# Tuning a helical minibinder against a DUF1488 domain-containing protein

One arginine stands out at this site on the target, a DUF1488 domain-containing protein. It sits on a helix beside a hydrophobic patch, and the starting design, a 92-residue minibinder, meets it with a methionine, a glutamine and a glutamate at once. All structures here are predicted, and the changes in binding are computed from them rather than measured.

Target sequence: MDVIDLMPDVAADRHEISFRLTGHRCEVACAITREALEAQFWLPPDAGQVRMLKAFADGRRRIMAVAERKVHLRPGEPVRLTADDFQIRR

Starting binder: MTRRERVQLVHDQFMYNAIEIVMTLDQLEENRSRHLRRRLKRRLRRTARKFLRKRRELKELLRENPDASEEIRRNYRENSRDYDERMRRYRQ

A model of the two together, with the target as the first chain:
Amino acid sequence: MDVIDLMPDVAADRHEISFRLTGHRCEVACAITREALEAQFWLPPDAGQVRMLKAFADGRRRIMAVAERKVHLRPGEPVRLTADDFQIRR
Amino acid sequence: MTRRERVQLVHDQFMYNAIEIVMTLDQLEENRSRHLRRRLKRRLRRTARKFLRKRRELKELLRENPDASEEIRRNYRENSRDYDERMRRYRQ
Repeated sequence: MDVIDLMPDVAADRHEISFRLTGHRCEVACAITREALEAQFWLPPDAGQVRMLKAFADGRRRIMAVAERKVHLRPGEPVRLTADDFQIRR
Repeated sequence: MTRRERVQLVHDQFMYNAIEIVMTLDQLEENRSRHLRRRLKRRLRRTARKFLRKRRELKELLRENPDASEEIRRNYRENSRDYDERMRRYRQ
């Protein structure tokens, strides 16, 4: 099945980035929190939209892999990624 | 709109296009479907045109505004070089 990721969207309050994970038969609404980007993807505190998008793009492969794992655990449900989702021993 | 605000706006638009190009090229590397690759290539062409237009606009603004921040100048240089390198590799 062909998959095209849409460009992610930084929330107006800059507390998260929304993106779509497209799969075989559905799209899943996903988000990654600002705190996850700060903790796991080197986002500076108080960084603006462009730096948030840069952090997302630099970490895209890891972000998408974690999102896919969570989607498989609860198919069809929206997914929100927090800093805890990127810790190995959890 | 002040000159400083205009420089920042065009810089942000330039950066958005640069990031979209990187993400589109990454998706092209990950996907082997002929149909998907054609859609990604169309998106790449559209975004590259917008990027080059904003790159020219930002270059002119930086020349006209010698007091623009070093961060904006660095972003211009680094993302322009990155674009040239990535597109060269993509086309070969």

The binder's first helix lays Met15, Tyr16, Ile19 and Met23 across a patch that includes target Met7, Val50, Leu53 and Phe56. Binder Glu30 forms salt bridges with that arginine, Arg60, and its neighbor Arg61, while the second helix meets the target's N-terminal stretch. Each mutant is built on the current lead and compared with it, beginning with the starting design.

## Leucine in place of Ile19, tryptophan in place of Glu30

This mutant is expected to be a much weaker binder, and it has no reliable predicted pose. Ile19 normally rests against target Met7, Leu53 and Lys54. Leucine moves the side chain's branch point, while tryptophan removes the charge that pairs with the target's arginines. Either could be responsible.

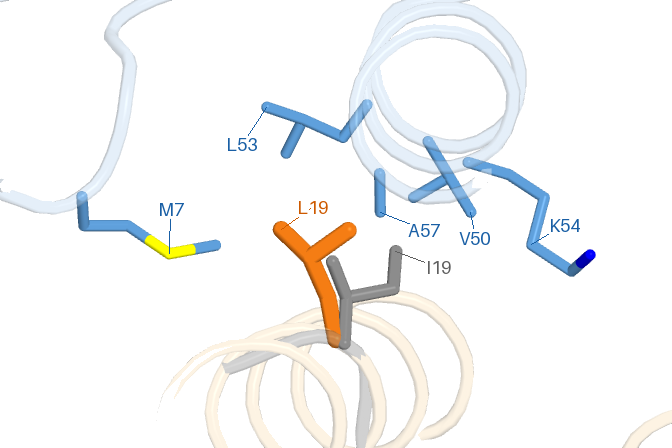
Leucine (orange) in place of Ile19 (gray), overlaid on the earlier pose, with target Met7, Leu53 and Lys54 in blue. Dashes in these pictures mark polar contacts in a single prediction; the text counts only contacts that most of the models share.

## Arginine in place of Met23, lysine in place of Arg39

Together these are expected to hurt badly. Met23 lies among target Pro8, Phe56, Ala57 and Arg60, and Arg39 leans on target Ile4. The mutant cannot be placed with confidence. A positive charge in a greasy spot beside an arginine is the likelier problem, though the lysine is not tested separately.

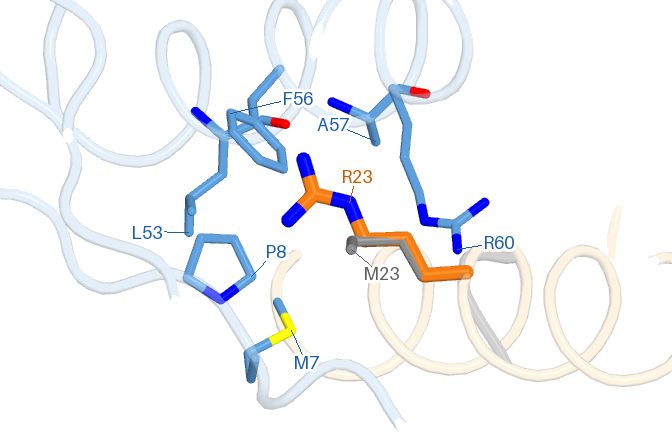
Arginine in place of Met23, overlaid on the earlier pose near target Pro8, Phe56 and Arg60.

## Aspartate in place of Met15, leucine in place of Ile19

Again, a much weaker binder is expected, with no dependable pose. Met15 covers target Val50, and a short, charged aspartate is a poor partner for valine. The leucine at position 19 also recurs, so the blame cannot be divided.

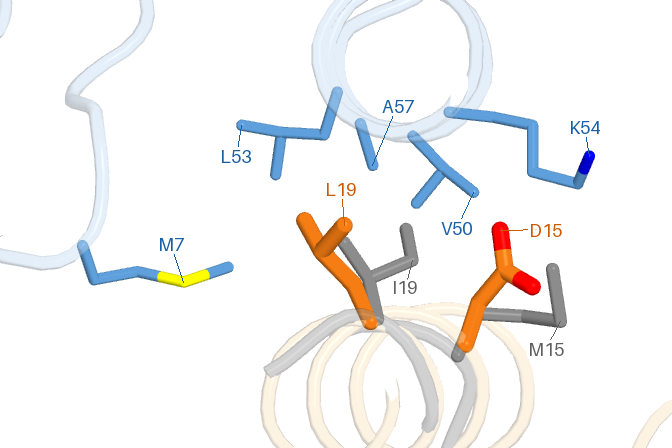
Aspartate and leucine in place of Met15 and Ile19, overlaid on the earlier pose near target Val50 and Leu53.

## Serine in place of both Thr2 and Gln27

This pair is expected to help, and the mutant becomes the current lead. Position 2 has no steady target contact either way. Gln27 hydrogen-bonds to the backbone of target Asp5, whereas Ser27 only grazes target Leu6 and Arg60.

Nearby, binder Met23 picks up target Leu6, and binder Leu40 and Arg43 switch to target Val3. That rearrangement may compensate for the lost bond, but the contacts do not clearly explain the gain.

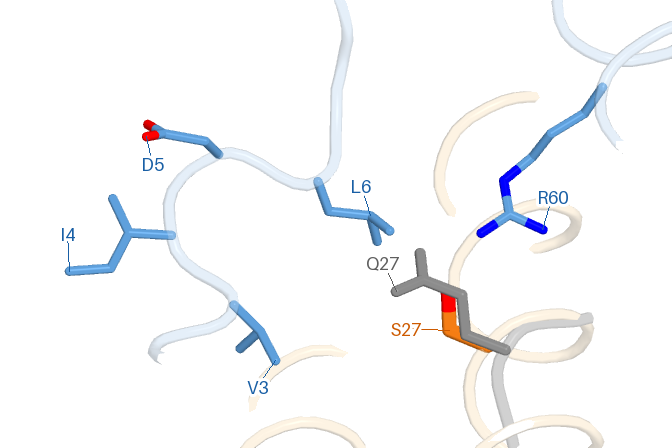
Serine in place of Gln27, with target Asp5, Leu6 and Arg60.

## Asparagine in place of Arg39, tryptophan in place of Arg43

Predicted binding stays about the same, so neither replacement is kept. Position 39 just brushes target Val3 before and after. Arg43 hydrogen-bonds to that valine's backbone, and tryptophan lies against the valine instead, perhaps making up in packing for the missing bond.

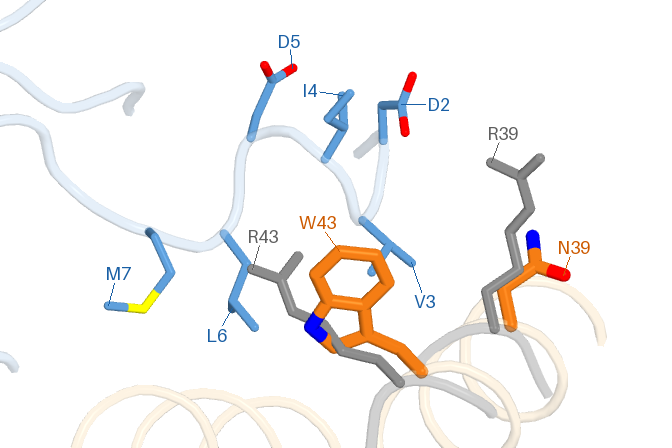
Asparagine and tryptophan in place of Arg39 and Arg43, with target Val3 and Leu6.

## Glutamine in place of Ser27, serine in place of Arg43

Little change in binding is expected, and the current lead stays. The restored glutamine only skims target Asp5, without regaining its hydrogen bond. Ser43 gives up the bond to target Val3, which suggests that this bond is dispensable.

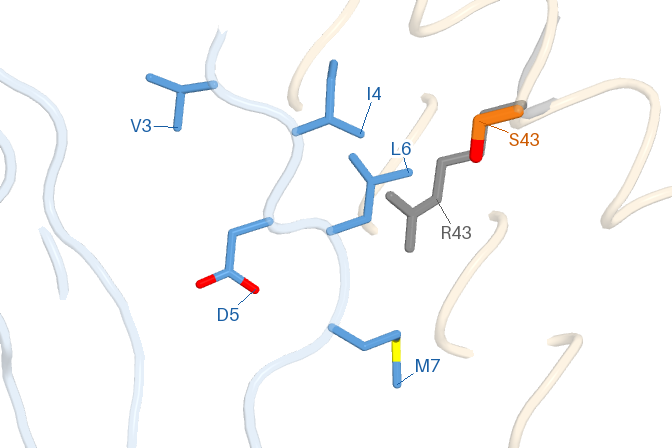
Serine in place of Arg43, with target Val3 and Leu6.

## Arginine in place of Asp26

This single replacement is expected to hurt severely, and it leaves no trustworthy pose. Asp26 makes only glancing contact with target Arg60 and Arg61, but charges act at a distance. Reversing the charge probably turns attraction into repulsion.

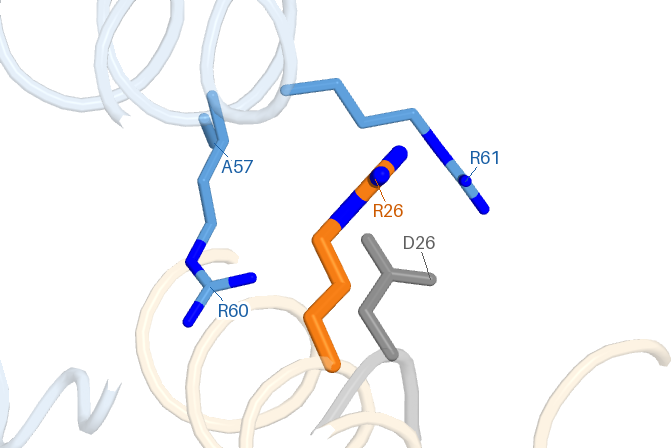
Arginine in place of Asp26, with target Ala57, Arg60 and Arg61.

## Glutamate in place of Ile19, glutamine in place of Glu30

The result is expected to be a far weaker binder, and its placement is uncertain. Glutamate puts a charge where Ile19 nestles against target Leu53 and Lys54. Glutamine keeps roughly the shape of Glu30 but cannot form its salt bridges. Both changes plausibly carry a cost.

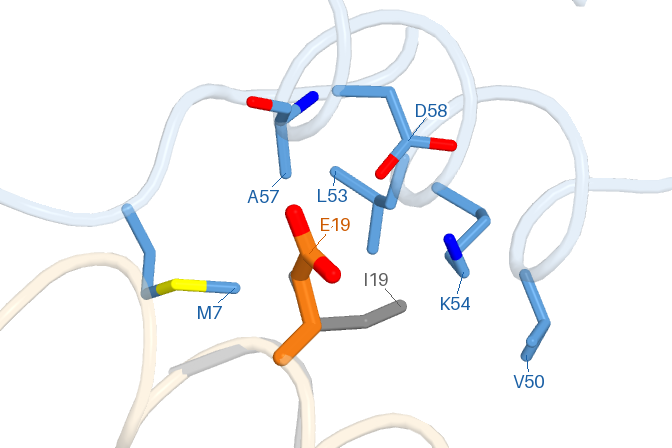
Glutamate in place of Ile19, overlaid on the earlier pose near target Leu53 and Lys54.

## Valine in place of Met23

Valine alone is expected to make a much weaker binder. In the current lead, Met23 reaches target Leu6, Pro8, Phe56 and Ala57. Valine keeps Leu6 and meets Arg60 but loses the rest. Hydrophobicity is apparently not enough here without methionine's length and flexibility.

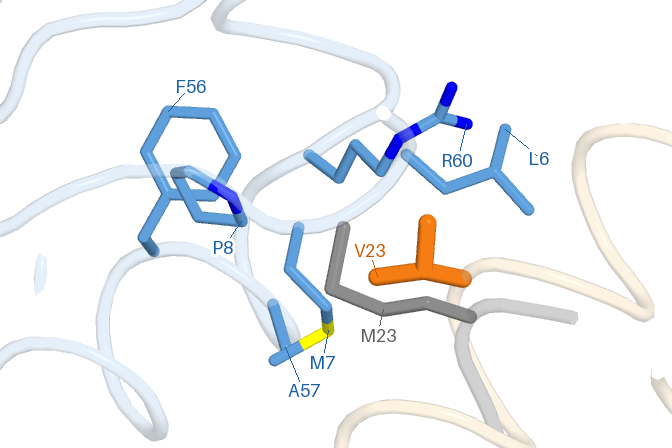
Valine in place of Met23, with target Leu6, Pro8, Phe56 and Arg60.

## Valine in place of Arg43

Here the expected effect is about neutral, and the replacement is not carried forward. The hydrogen bond to target Val3 disappears, and valine scarcely reaches target Ile4. Small additions elsewhere, such as binder Thr24 against target Leu6, may offset the loss. Position 43 looks tolerant.

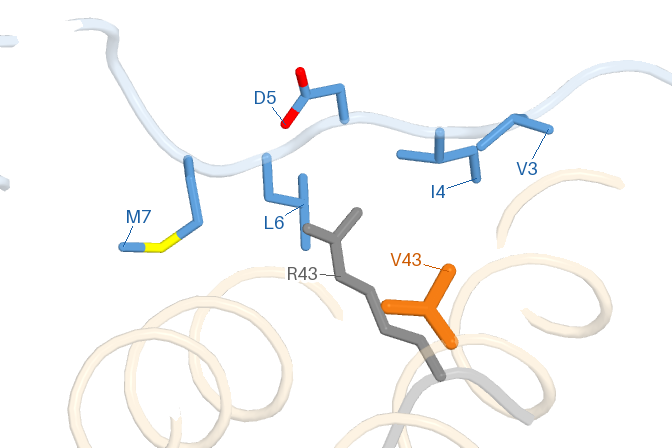
Valine in place of Arg43, with target Val3, Ile4 and Leu6.

## Tryptophan in place of Asp12, tyrosine in place of Met23

These two are expected to hurt greatly, and no convincing pose emerges. Asp12 sits against target Val50, where tryptophan adds considerable bulk. Tyrosine's rigid ring may not fit the space that methionine occupies beside target Phe56, but neither effect is isolated.

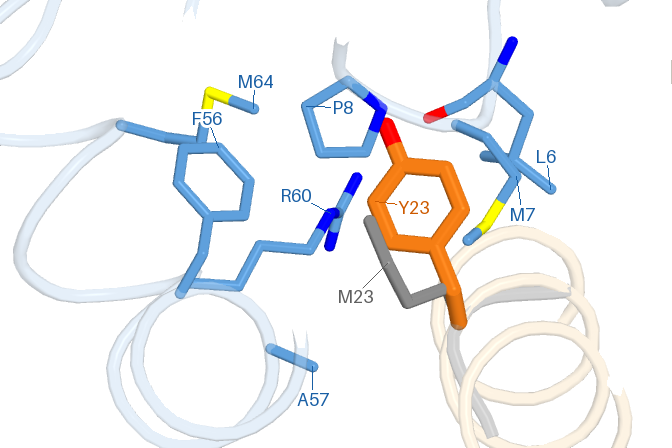
Tyrosine in place of Met23, overlaid on the earlier pose near target Pro8, Phe56 and Ala57.

## Alanine in place of Ser27, glutamate in place of Arg39

This mutant is expected to bind about as well as the current lead, which stays. Both positions make only faint contact before and after, 27 with target Leu6 and 39 with target Val3. That probably explains why even a charge reversal matters little in this pose.

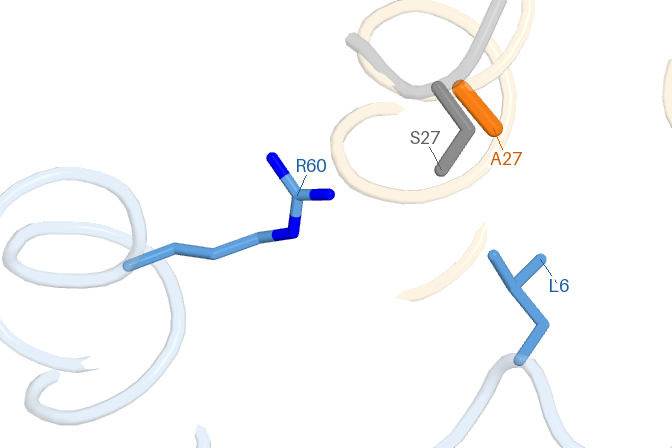
Alanine in place of Ser27, with target Leu6 and Arg60.

## Leucine in place of Glu20

A stronger binder is expected, and this mutant takes over as the current lead. Glu20 lies against target Met7, whereas leucine settles against target Pro8 and Leu53. A nonpolar side chain probably suits these surroundings better than a carboxylate.

The pose also shifts. Binder Tyr16 leaves target Met7 for Val10 and Gln49 and hydrogen-bonds to the Val10 backbone, so some of the benefit may be indirect.

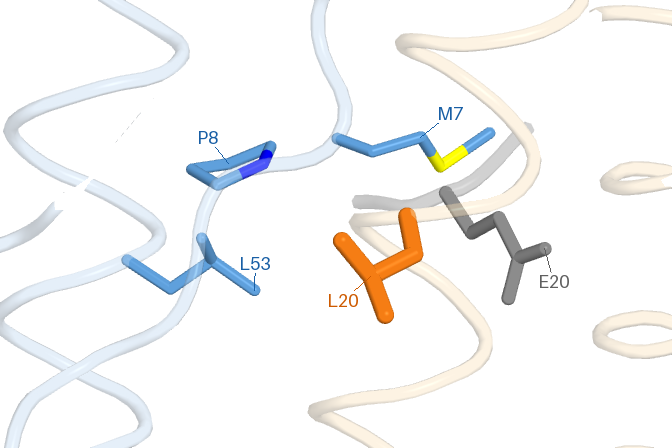
Leucine in place of Glu20, with target Met7, Pro8 and Leu53.

## Methionine in place of Ile19, phenylalanine in place of Asn31

This combination is expected to be a far weaker binder, with no well-defined pose. In the current lead, Ile19 still covers target Leu53 and Lys54, while the loop residue Asn31 brushes target Val3 and Ile4. Every mutant lacking Ile19 fares badly, suggesting that its shape matters, although each carries a second replacement.

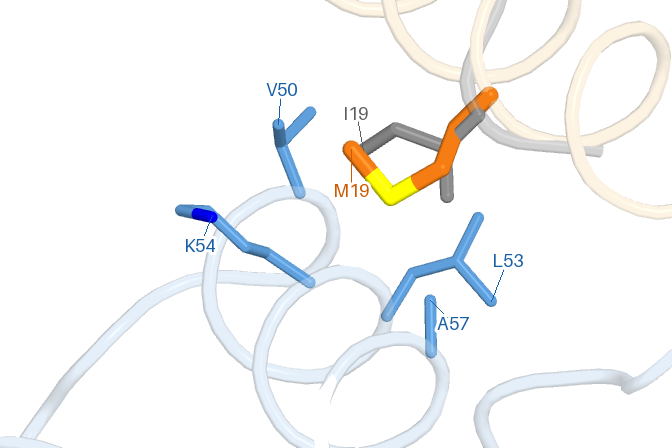
Methionine in place of Ile19, with target Leu53 and Lys54.

## Isoleucine in place of Asp12, asparagine in place of Arg39

The pair is expected to hurt a great deal. Isoleucine keeps target Val50 and adds Gln49, but binder Tyr16 loses its hold on target Val10 and Gln49. In the shifted pose Arg39 forms a salt bridge with target Glu27, and asparagine loses it. A replacement tolerated earlier may therefore be costly now, though the isoleucine could also be at fault.

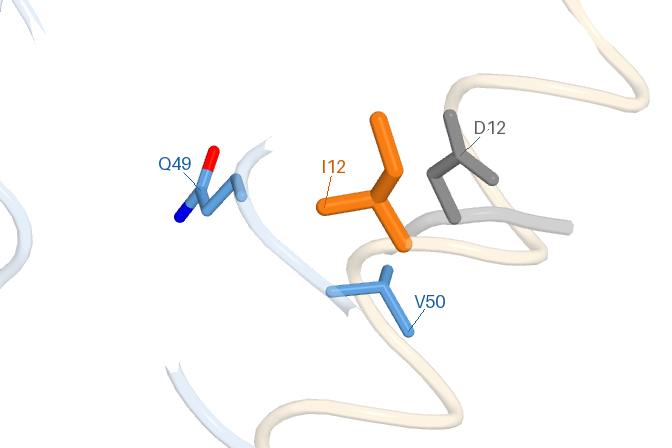
Isoleucine in place of Asp12, with target Gln49 and Val50.

## Glutamine in place of both Ser27 and Arg43

This mutant is expected to be a stronger binder, and both replacements join the current lead. Ser27 and Arg43 hardly reach the target in the shifted pose. Gln27 now hydrogen-bonds to the backbone of target Asp5 and rests against Arg60, while Gln43 bonds to the backbone of target Met7.

Amides are good partners for exposed backbone, and either bond may contribute. Glutamine at 27 makes no such bond in the earlier mutant with Ser43, so its value seems to depend on context.

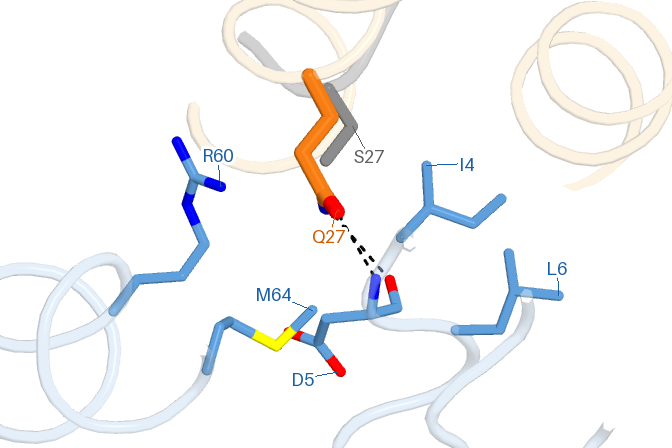
Glutamine in place of Ser27, with target Asp5 and Arg60.

## Tryptophan in place of Tyr16, methionine in place of Gln27

These are expected to give a weaker binder. Tryptophan still touches target Val10, Gln49 and Leu53, and methionine still touches target Asp5 and Arg60. Each loses a hydrogen bond to the target's backbone, however, which suggests that packing alone cannot stand in for those polar groups.

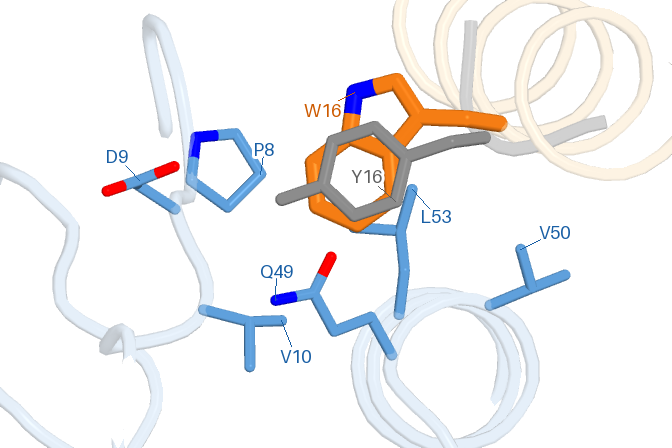
Tryptophan in place of Tyr16, with target Val10, Gln49 and Leu53.

## Valine in place of Met15, tyrosine in place of Leu40

A much weaker binder is expected. Valine retains contact with target Val50. Where Leu40 leans on target Ile4, tyrosine bonds to that residue's backbone and meets Leu6. Meanwhile, binder Met23 loses target Leu53 and Arg60, and binder Gln27 loses its hydrogen bond. Those disruptions may outweigh the new bond, though neither replacement can be singled out.

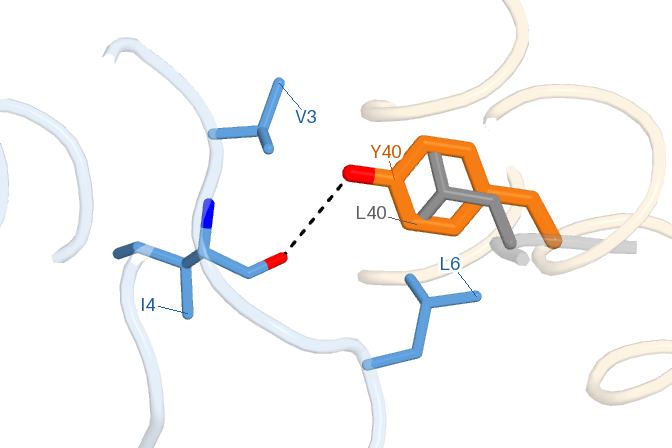
Tyrosine in place of Leu40, with target Val3, Ile4 and Leu6.

## The resulting design and what the target wants

The best design overall has serine in place of Thr2, leucine in place of Glu20 and glutamine in place of Arg43, with Gln27 restored. It is expected to be a much stronger binder than the start, and its interface is predicted with confidence.

Final binder: MSRRERVQLVHDQFMYNAILIVMTLDQLEENRSRHLRRRLKRQLRRTARKFLRKRRELKELLRENPDASEEIRRNYRENSRDYDERMRRYRQ

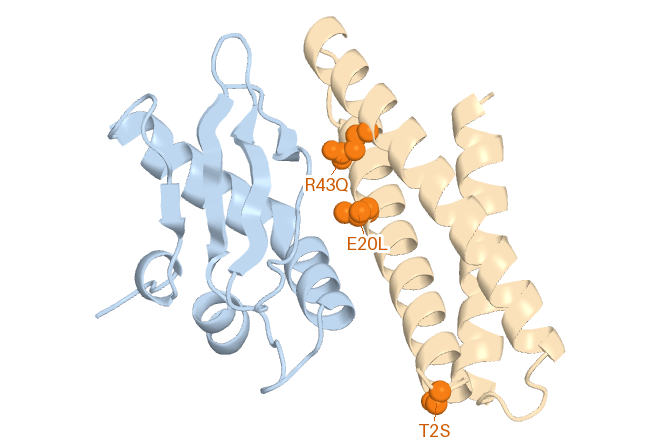
The final complex, with the target pale blue, the binder pale orange and side chains that differ from the start as orange spheres.

The predictions favor a hydrophobic face on the binder's first helix. Met15 covers target Val50, Ile19 and Leu20 meet target Leu53, and a long, flexible Met23 reaches target Phe56 and Ala57. On the second helix, Leu36 and Leu40 cover target Ile4.

Around that core, they favor polar side chains that reach the target's backbone: binder Tyr16 to Val10, Gln27 to Asp5 and Gln43 to Met7, although positions 27 and 43 are forgiving in the earlier pose. They also favor complementary charges, with acidic Asp26 and Glu30 near target Arg60, and Arg39 facing target Glu27.

The clearest things to avoid are a positive charge at binder position 26 and a short, branched side chain at 23. Paired replacements also argue, less directly, against altering Ile19, adding bulk at 12 or 40, putting charge into the hydrophobic face, or giving up the hydrogen bonds of Tyr16 and Gln27 in the final pose.